# A minibinder on the surface of TusD

The binder covers a largely helical surface of TusD, a sulfurtransferase complex subunit from a Gammaproteobacteria bacterium. Leucine, isoleucine and valine side chains form a nonpolar patch there, bordered by polar and charged residues on nearby helices, strands and loops.

Target sequence: MTTFVCINNLSDFSNDLESPKIFVKERLSGEKISGLFFYSNAVNEFLNEARLTEWLEYSLSEEIPVYACRNSLIKRNISEKINPLINVVGLGQLIEGVLNNNKTIVIGSL

Starting binder, 74 residues: MSEKEKEEKEKEEKVRALRAALEEALELVKNNPEARAHLEEILSAPPDELYEKMRQFLEDIKSGKLPDSLPFKV

The binder meets this surface with its first helix, its third helix and its C-terminal tail. All structures and binding changes here come from computation, and none has been checked by measurement. Each variant carries one or more replacements in the binder and is compared with the template, the best design up to that point.

## The binder's first and third helices

Problem: What happens with arginine in place of Glu10 in the first helix and methionine in place of Arg55 in the third?

Solution: The pair is predicted to be harmless but no help, so the template stays. Arg10 rests against the target's Lys103, as the glutamate does. Met55 settles onto the target's Leu99, which Arg55 only grazes. Neither the charge reversal nor the closer nonpolar contact shows in the combined result.

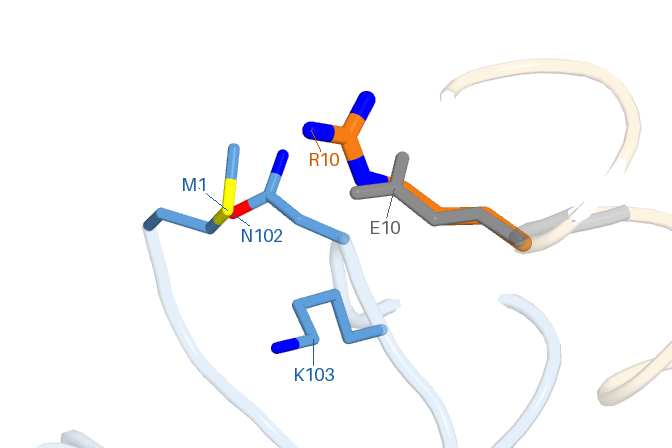
Arginine in place of Glu10 near the target's Met1, Asn102 and Lys103, with the old side chain gray, the new one orange and target residues blue. Throughout, dashed lines are the polar contacts of just the one model drawn; the text counts only contacts that most of the models share.

Problem: How does the first helix fare with glutamine in place of Glu24 and histidine in place of Ala25?

Solution: Predicted affinity falls, and both are dropped. Glu24 lies against the target's Tyr39, Ser40 and Leu91 and hydrogen-bonds to Ser40 and Ser72; Gln24 keeps only Tyr39. His25 presses on the target's Cys69 and Leu91, where alanine hardly reaches Leu91. Contacts also shift earlier in the helix, so the bulky histidine may be nudging it, but neither replacement can be blamed individually.

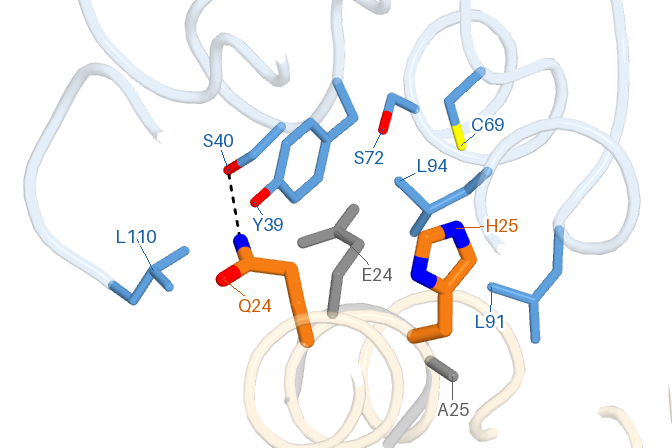
Glutamine in place of Glu24 and histidine in place of Ala25, with the target's Tyr39, Ser40, Cys69, Ser72 and Leu91.

Problem: What does glutamine in place of Lys14, in the first helix, do?

Solution: It is predicted to weaken binding, and lysine stays. Both side chains lie against the target's Val98 and hydrogen-bond to the backbone of Val98 and Asn101, so the contacts do not explain the difference. Charge might: backbone carbonyls at the end of a helix suit a positive group especially well.

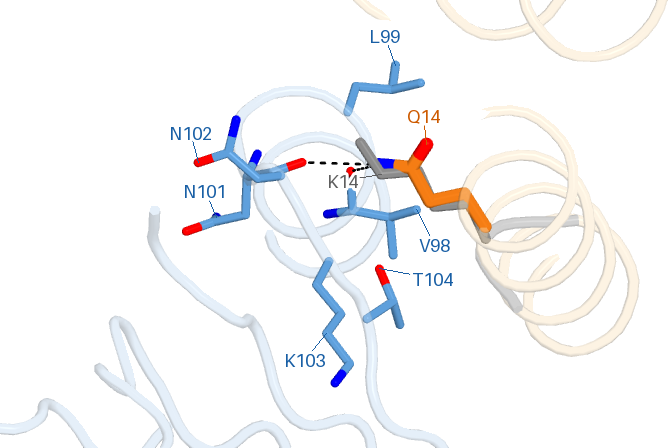
Glutamine in place of Lys14, beside the target's Val98, Asn101 and Asn102.

Problem: What follows from isoleucine in place of Met54, in the third helix?

Solution: Predicted affinity is about the same, and the template is unchanged. Either residue leans on the target's Ile95. Nearby, the binder's Arg55 gains contact with the target's Leu99 while Phe57 loses Ile95. This spot seems to accept a branched nonpolar side chain as readily as a flexible one.

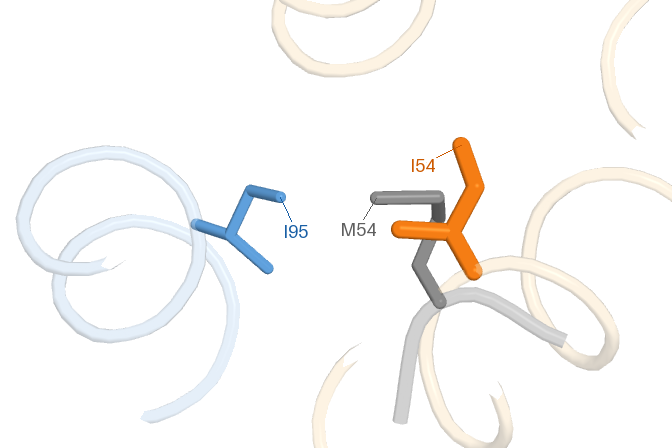
Isoleucine in place of Met54, with the target's Ile95.

Problem: What is the effect of methionine in place of Lys6, early in the first helix?

Solution: The replacement is predicted to be harmless, without benefit, and is not kept. Neither side chain has a lasting contact with the target, so the added nonpolar surface apparently has nothing to cover.

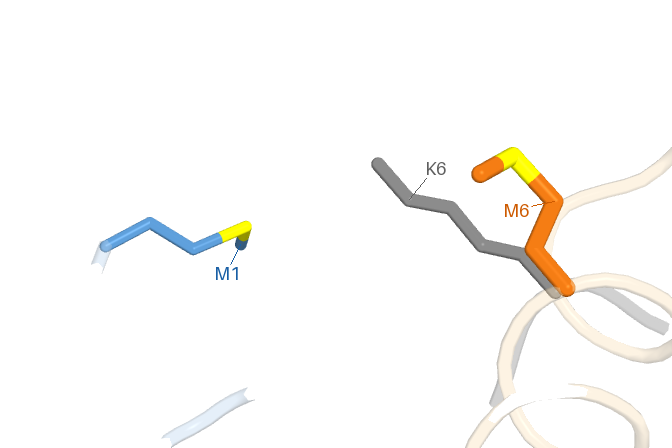
Methionine in place of Lys6, with the target's Met1.

## The border of the patch

Problem: How does binding respond to arginine in place of Glu23, in the first helix?

Solution: This is predicted to boost binding, and the variant becomes the template. Glu23 makes no consistent contact, Arg23 merely brushes the target's Leu110, and the binder's Leu58 loses touch with the target's Leu99. These contacts hardly account for a gain. Leu110 ends the target chain, so a positive charge near its terminal carboxylate is one possible reason.

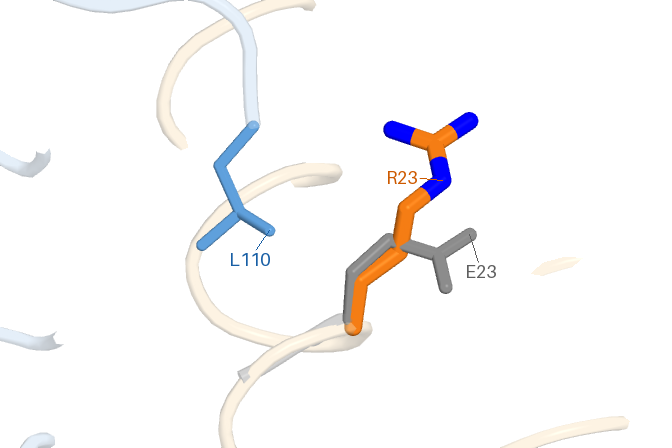
Arginine in place of Glu23, with the target's Leu110.

Problem: What comes of tyrosine in place of Leu28, at the end of the first helix?

Solution: Predicted affinity rises, and tyrosine joins Arg23 in the template. In the preceding template, Leu28 touches only the target's Asn71. Tyr28 lies against Asn71 and Lys75 and hydrogen-bonds to Ser72. Elsewhere, the binder's Leu58 regains the target's Leu99 and Pro71 loses Asn71. A broad ring with a hydroxyl plausibly suits this polar border, since it can both cover side chains and bond with them.

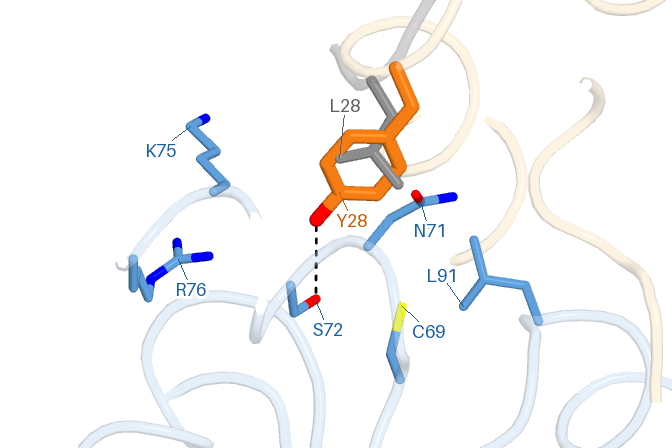
Tyrosine in place of Leu28, among the target's Asn71, Ser72, Lys75 and Arg76.

Problem: What happens with lysine in place of Arg55 in the third helix and aspartate in place of Ser69 in the tail?

Solution: Together they are predicted to strengthen binding, and both enter the template. Arg55 only skims the target's Leu99 and Asn100, whereas Lys55 rests on Leu99. Position 69 has no stable target contact before or after. Credit cannot be assigned to either, particularly as Met55 also reaches Leu99 in a variant with no predicted gain.

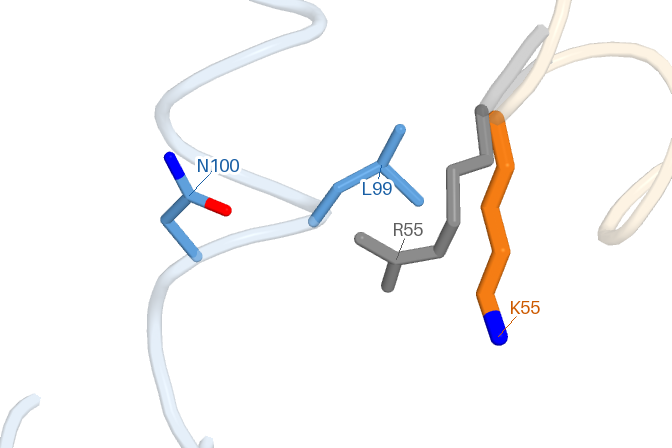
Lysine in place of Arg55, with the target's Leu99 and Asn100.

## Around the target's Leu94 and Ile95

Problem: What does leucine in place of Ala21, in the first helix, bring?

Solution: It is predicted to diminish binding sharply, and alanine remains. Ala21 sits against the target's Leu94. With leucine, no reliable bound arrangement emerges, so its contacts cannot be described. The likely reason is space: a methyl group lets the helix lie close, while a larger side chain would prop it away.

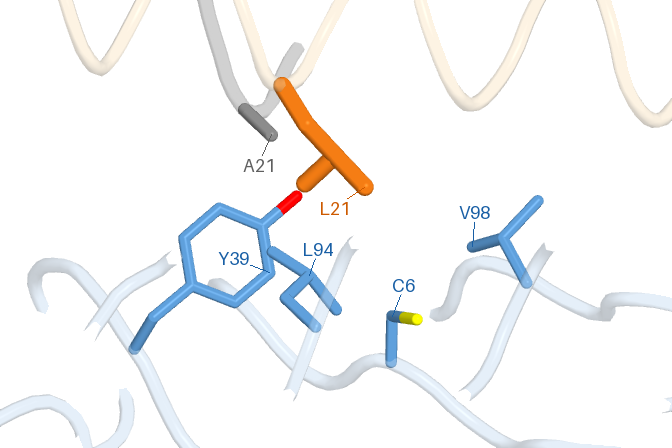
Leucine in place of Ala21, with the target's Cys6, Tyr39, Leu94 and Val98.

Problem: How does the third helix fare with leucine in place of Phe57?

Solution: Predicted affinity barely moves, and phenylalanine is retained. Its ring lies on the target's Ile95, which leucine scarcely reaches. The binder's Leu18, Met54, Leu58 and Phe72 also surround Ile95, which may be why this contact can be spared.

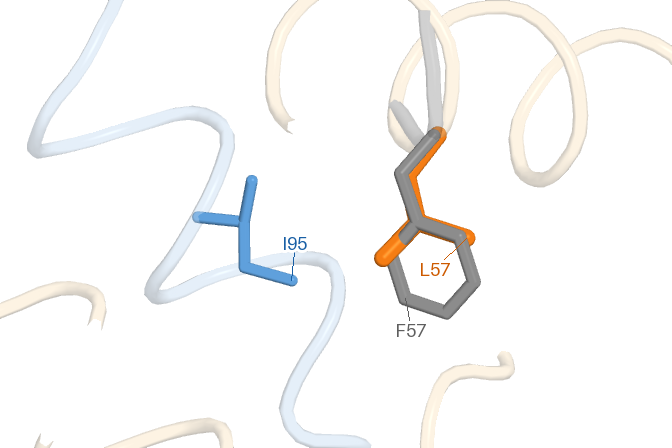
Leucine in place of Phe57, with the target's Ile95.

Problem: What about leucine in place of Ala21 together with serine in place of Val29, just past the first helix?

Solution: Predicted affinity is far lower, and the template stands. This time Leu21 is modelled against the target's Leu91, Leu94 and Ile95, where alanine meets only Leu94. Position 29 stays off the target with either residue. Leu21 alone is already predicted to be very harmful, so its added contacts probably reflect crowding.

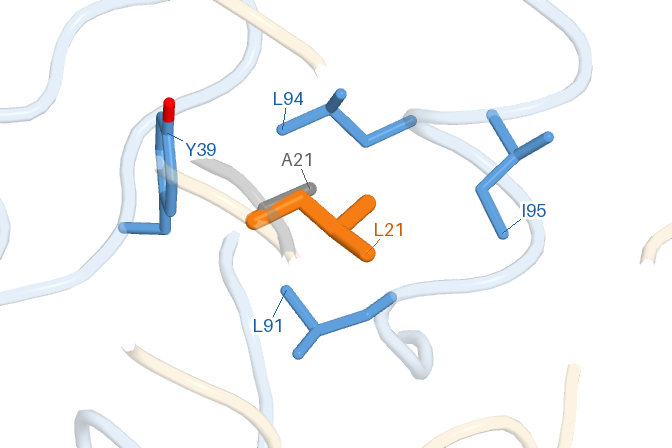
Leucine in place of Ala21, with the target's Tyr39, Leu91, Leu94 and Ile95.

Problem: What results from glutamate in place of Leu18, in the first helix?

Solution: It is predicted to be very harmful and is discarded. Leu18 nestles against the target's Ile95 and Val98, while the glutamate variant cannot be placed on the target with confidence. A carboxylate here would presumably have to shed its water with no polar partner to compensate.

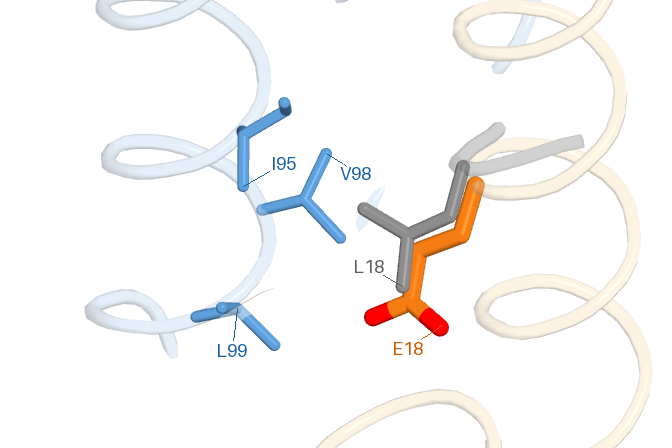
Glutamate in place of Leu18, with the variant laid onto the template's pose beside the target's Ile95, Val98 and Leu99.

Problem: How does leucine in place of Ala21 do alongside aspartate in place of Pro67, in the tail?

Solution: Predicted affinity falls steeply, and neither is adopted. In the template, Ala21 meets the target's Leu94 and Pro67 has no persistent contact. The variant yields no trustworthy model of the complex. Leucine is enough to explain this, so the aspartate's own effect is unknown.

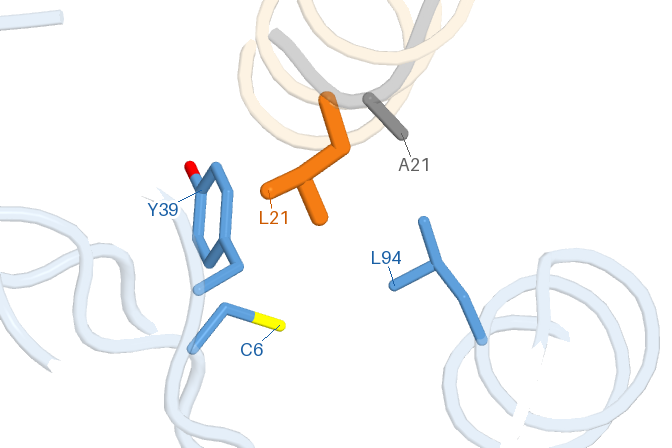
Leucine in place of Ala21, near the target's Cys6, Tyr39 and Leu94.

## The polar flanks and the tail

Problem: What happens with methionine in place of Lys14, in the first helix?

Solution: The variant is predicted to diminish binding and is set aside. Methionine keeps the contact with the target's Val98 but loses the hydrogen bonds to the backbone of Val98 and Asn101. Gains by the binder's Leu18 on Leu99 and Phe72 on Gly92 do not compensate. Glutamine and methionine both lack lysine's charge, which supports the idea that it matters here.

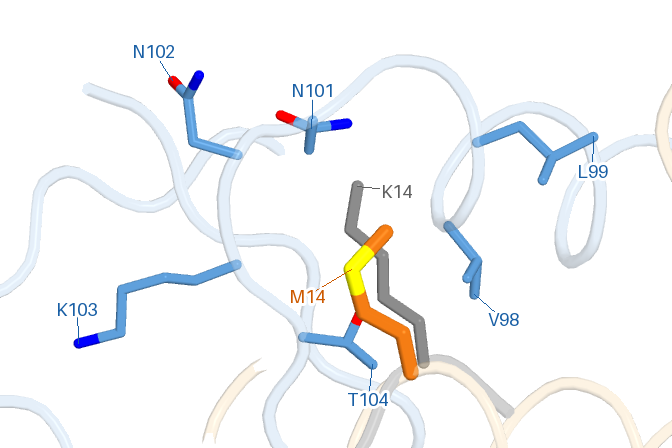
Methionine in place of Lys14, beside the target's Val98, Asn101 and Asn102.

Problem: What does glutamine in place of Tyr28, at the end of the first helix, do?

Solution: Predicted affinity is lower, so tyrosine stays. Gln28 touches and hydrogen-bonds to the target's Asn71, but gives up tyrosine's contact with Lys75 and its bonding to the side chain and backbone of Ser72. The binder's Ala20 also loses the target's Leu110. Leucine and glutamine each supply only part of what tyrosine offers, suggesting that size and a polar tip work together.

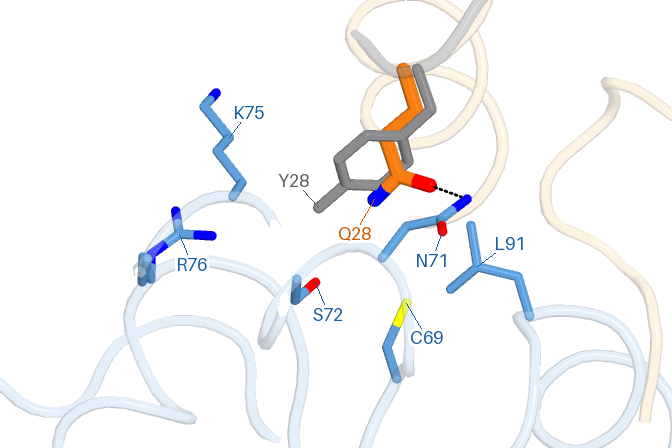
Glutamine in place of Tyr28, among the target's Asn71, Ser72, Lys75 and Arg76.

Problem: What is the effect of lysine in place of Val74, at the tip of the tail?

Solution: It is predicted to be neither helpful nor harmful, and valine is kept. Val74 lies on the target's Gly92 and Gln93; Lys74 instead hydrogen-bonds through its backbone to the target's Arg70. The salt bridge from the binder's Lys62 to the target's Glu96 disappears too. The chain end seems able to trade one set of contacts for another.

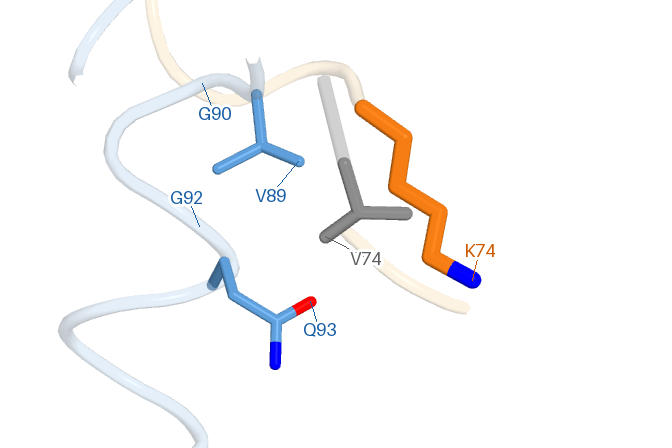
Lysine in place of Val74, with the target's Val89, Gly90, Gly92 and Gln93.

Problem: How does binding respond to aspartate in place of Ile61, in the third helix?

Solution: This is predicted to weaken binding greatly, and isoleucine remains. Ile61 only grazes the target's Gly92 and Ile95, and aspartate holds no contact. The binder's Phe57 loses Ile95 and Val74 loses Gly92, although Arg16, Tyr28 and Phe72 gain contacts. Isoleucine may brace the binder's own nonpolar core and tail, which a charge would unsettle.

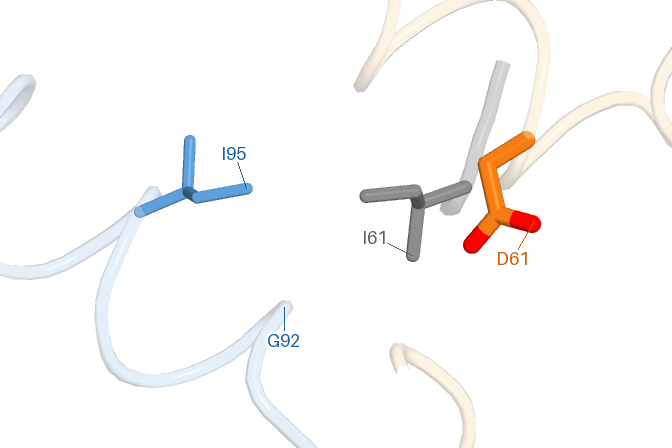
Aspartate in place of Ile61, with the target's Gly92 and Ile95.

Problem: What comes of asparagine in place of Glu24, in the first helix?

Solution: Predicted affinity is essentially unchanged, and glutamate stays. Asn24 touches the target's Tyr39 and Leu110, giving up Leu91 and the hydrogen bonds to Ser40 and Ser72. Those bonds therefore look dispensable in this template. That casts suspicion on His25 in the earlier pair, though the amide and the template both differ.

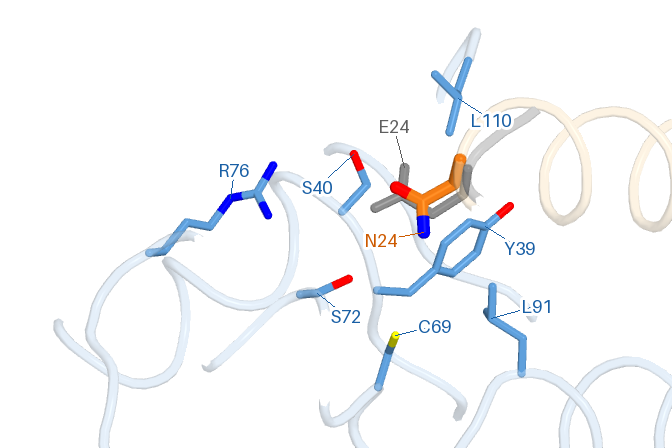
Asparagine in place of Glu24, with the target's Tyr39, Ser40, Ser72, Leu91 and Leu110.

## What this surface asks of a binder

The best design carries Arg23, Tyr28, Lys55 and Asp69. Its complex is modelled with confidence, and its predicted affinity is much higher than that of the starting binder.

Final binder: MSEKEKEEKEKEEKVRALRAALREALEYVKNNPEARAHLEEILSAPPDELYEKMKQFLEDIKSGKLPDDLPFKV

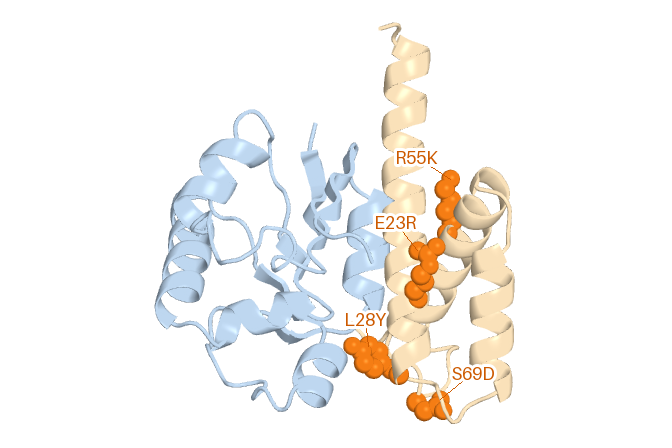
The whole final complex, with the target pale blue, the binder pale orange and side chains that differ from the start as orange spheres.

The predictions favor nonpolar cover for the target's Leu91, Leu94, Ile95, Val98 and Leu99. The binder's Leu18 and small Ala21 appear central, with Ile61 in support, while positions 54 and 57 accept other nonpolar shapes. Leu58 and Phe72 add cover, and the tail's backbone bonds to the target's Gly90, Leu91 and Gly92, though these features are not tested directly.

Around the patch, the predictions favor the binder's Lys14 against the backbone of the target's Val98 and Asn101, Tyr28 against Asn71, Ser72 and Lys75, and Arg23 near Leu110. Lys55 and Asp69 are supported only as a pair, and binder positions 6, 24 and 74 each tolerate an alternative. The changes to avoid in the binder are added bulk at 21, a negative charge at 18 or 61, loss of the positive charge at 14, a smaller side chain at 28, and Gln24 combined with His25.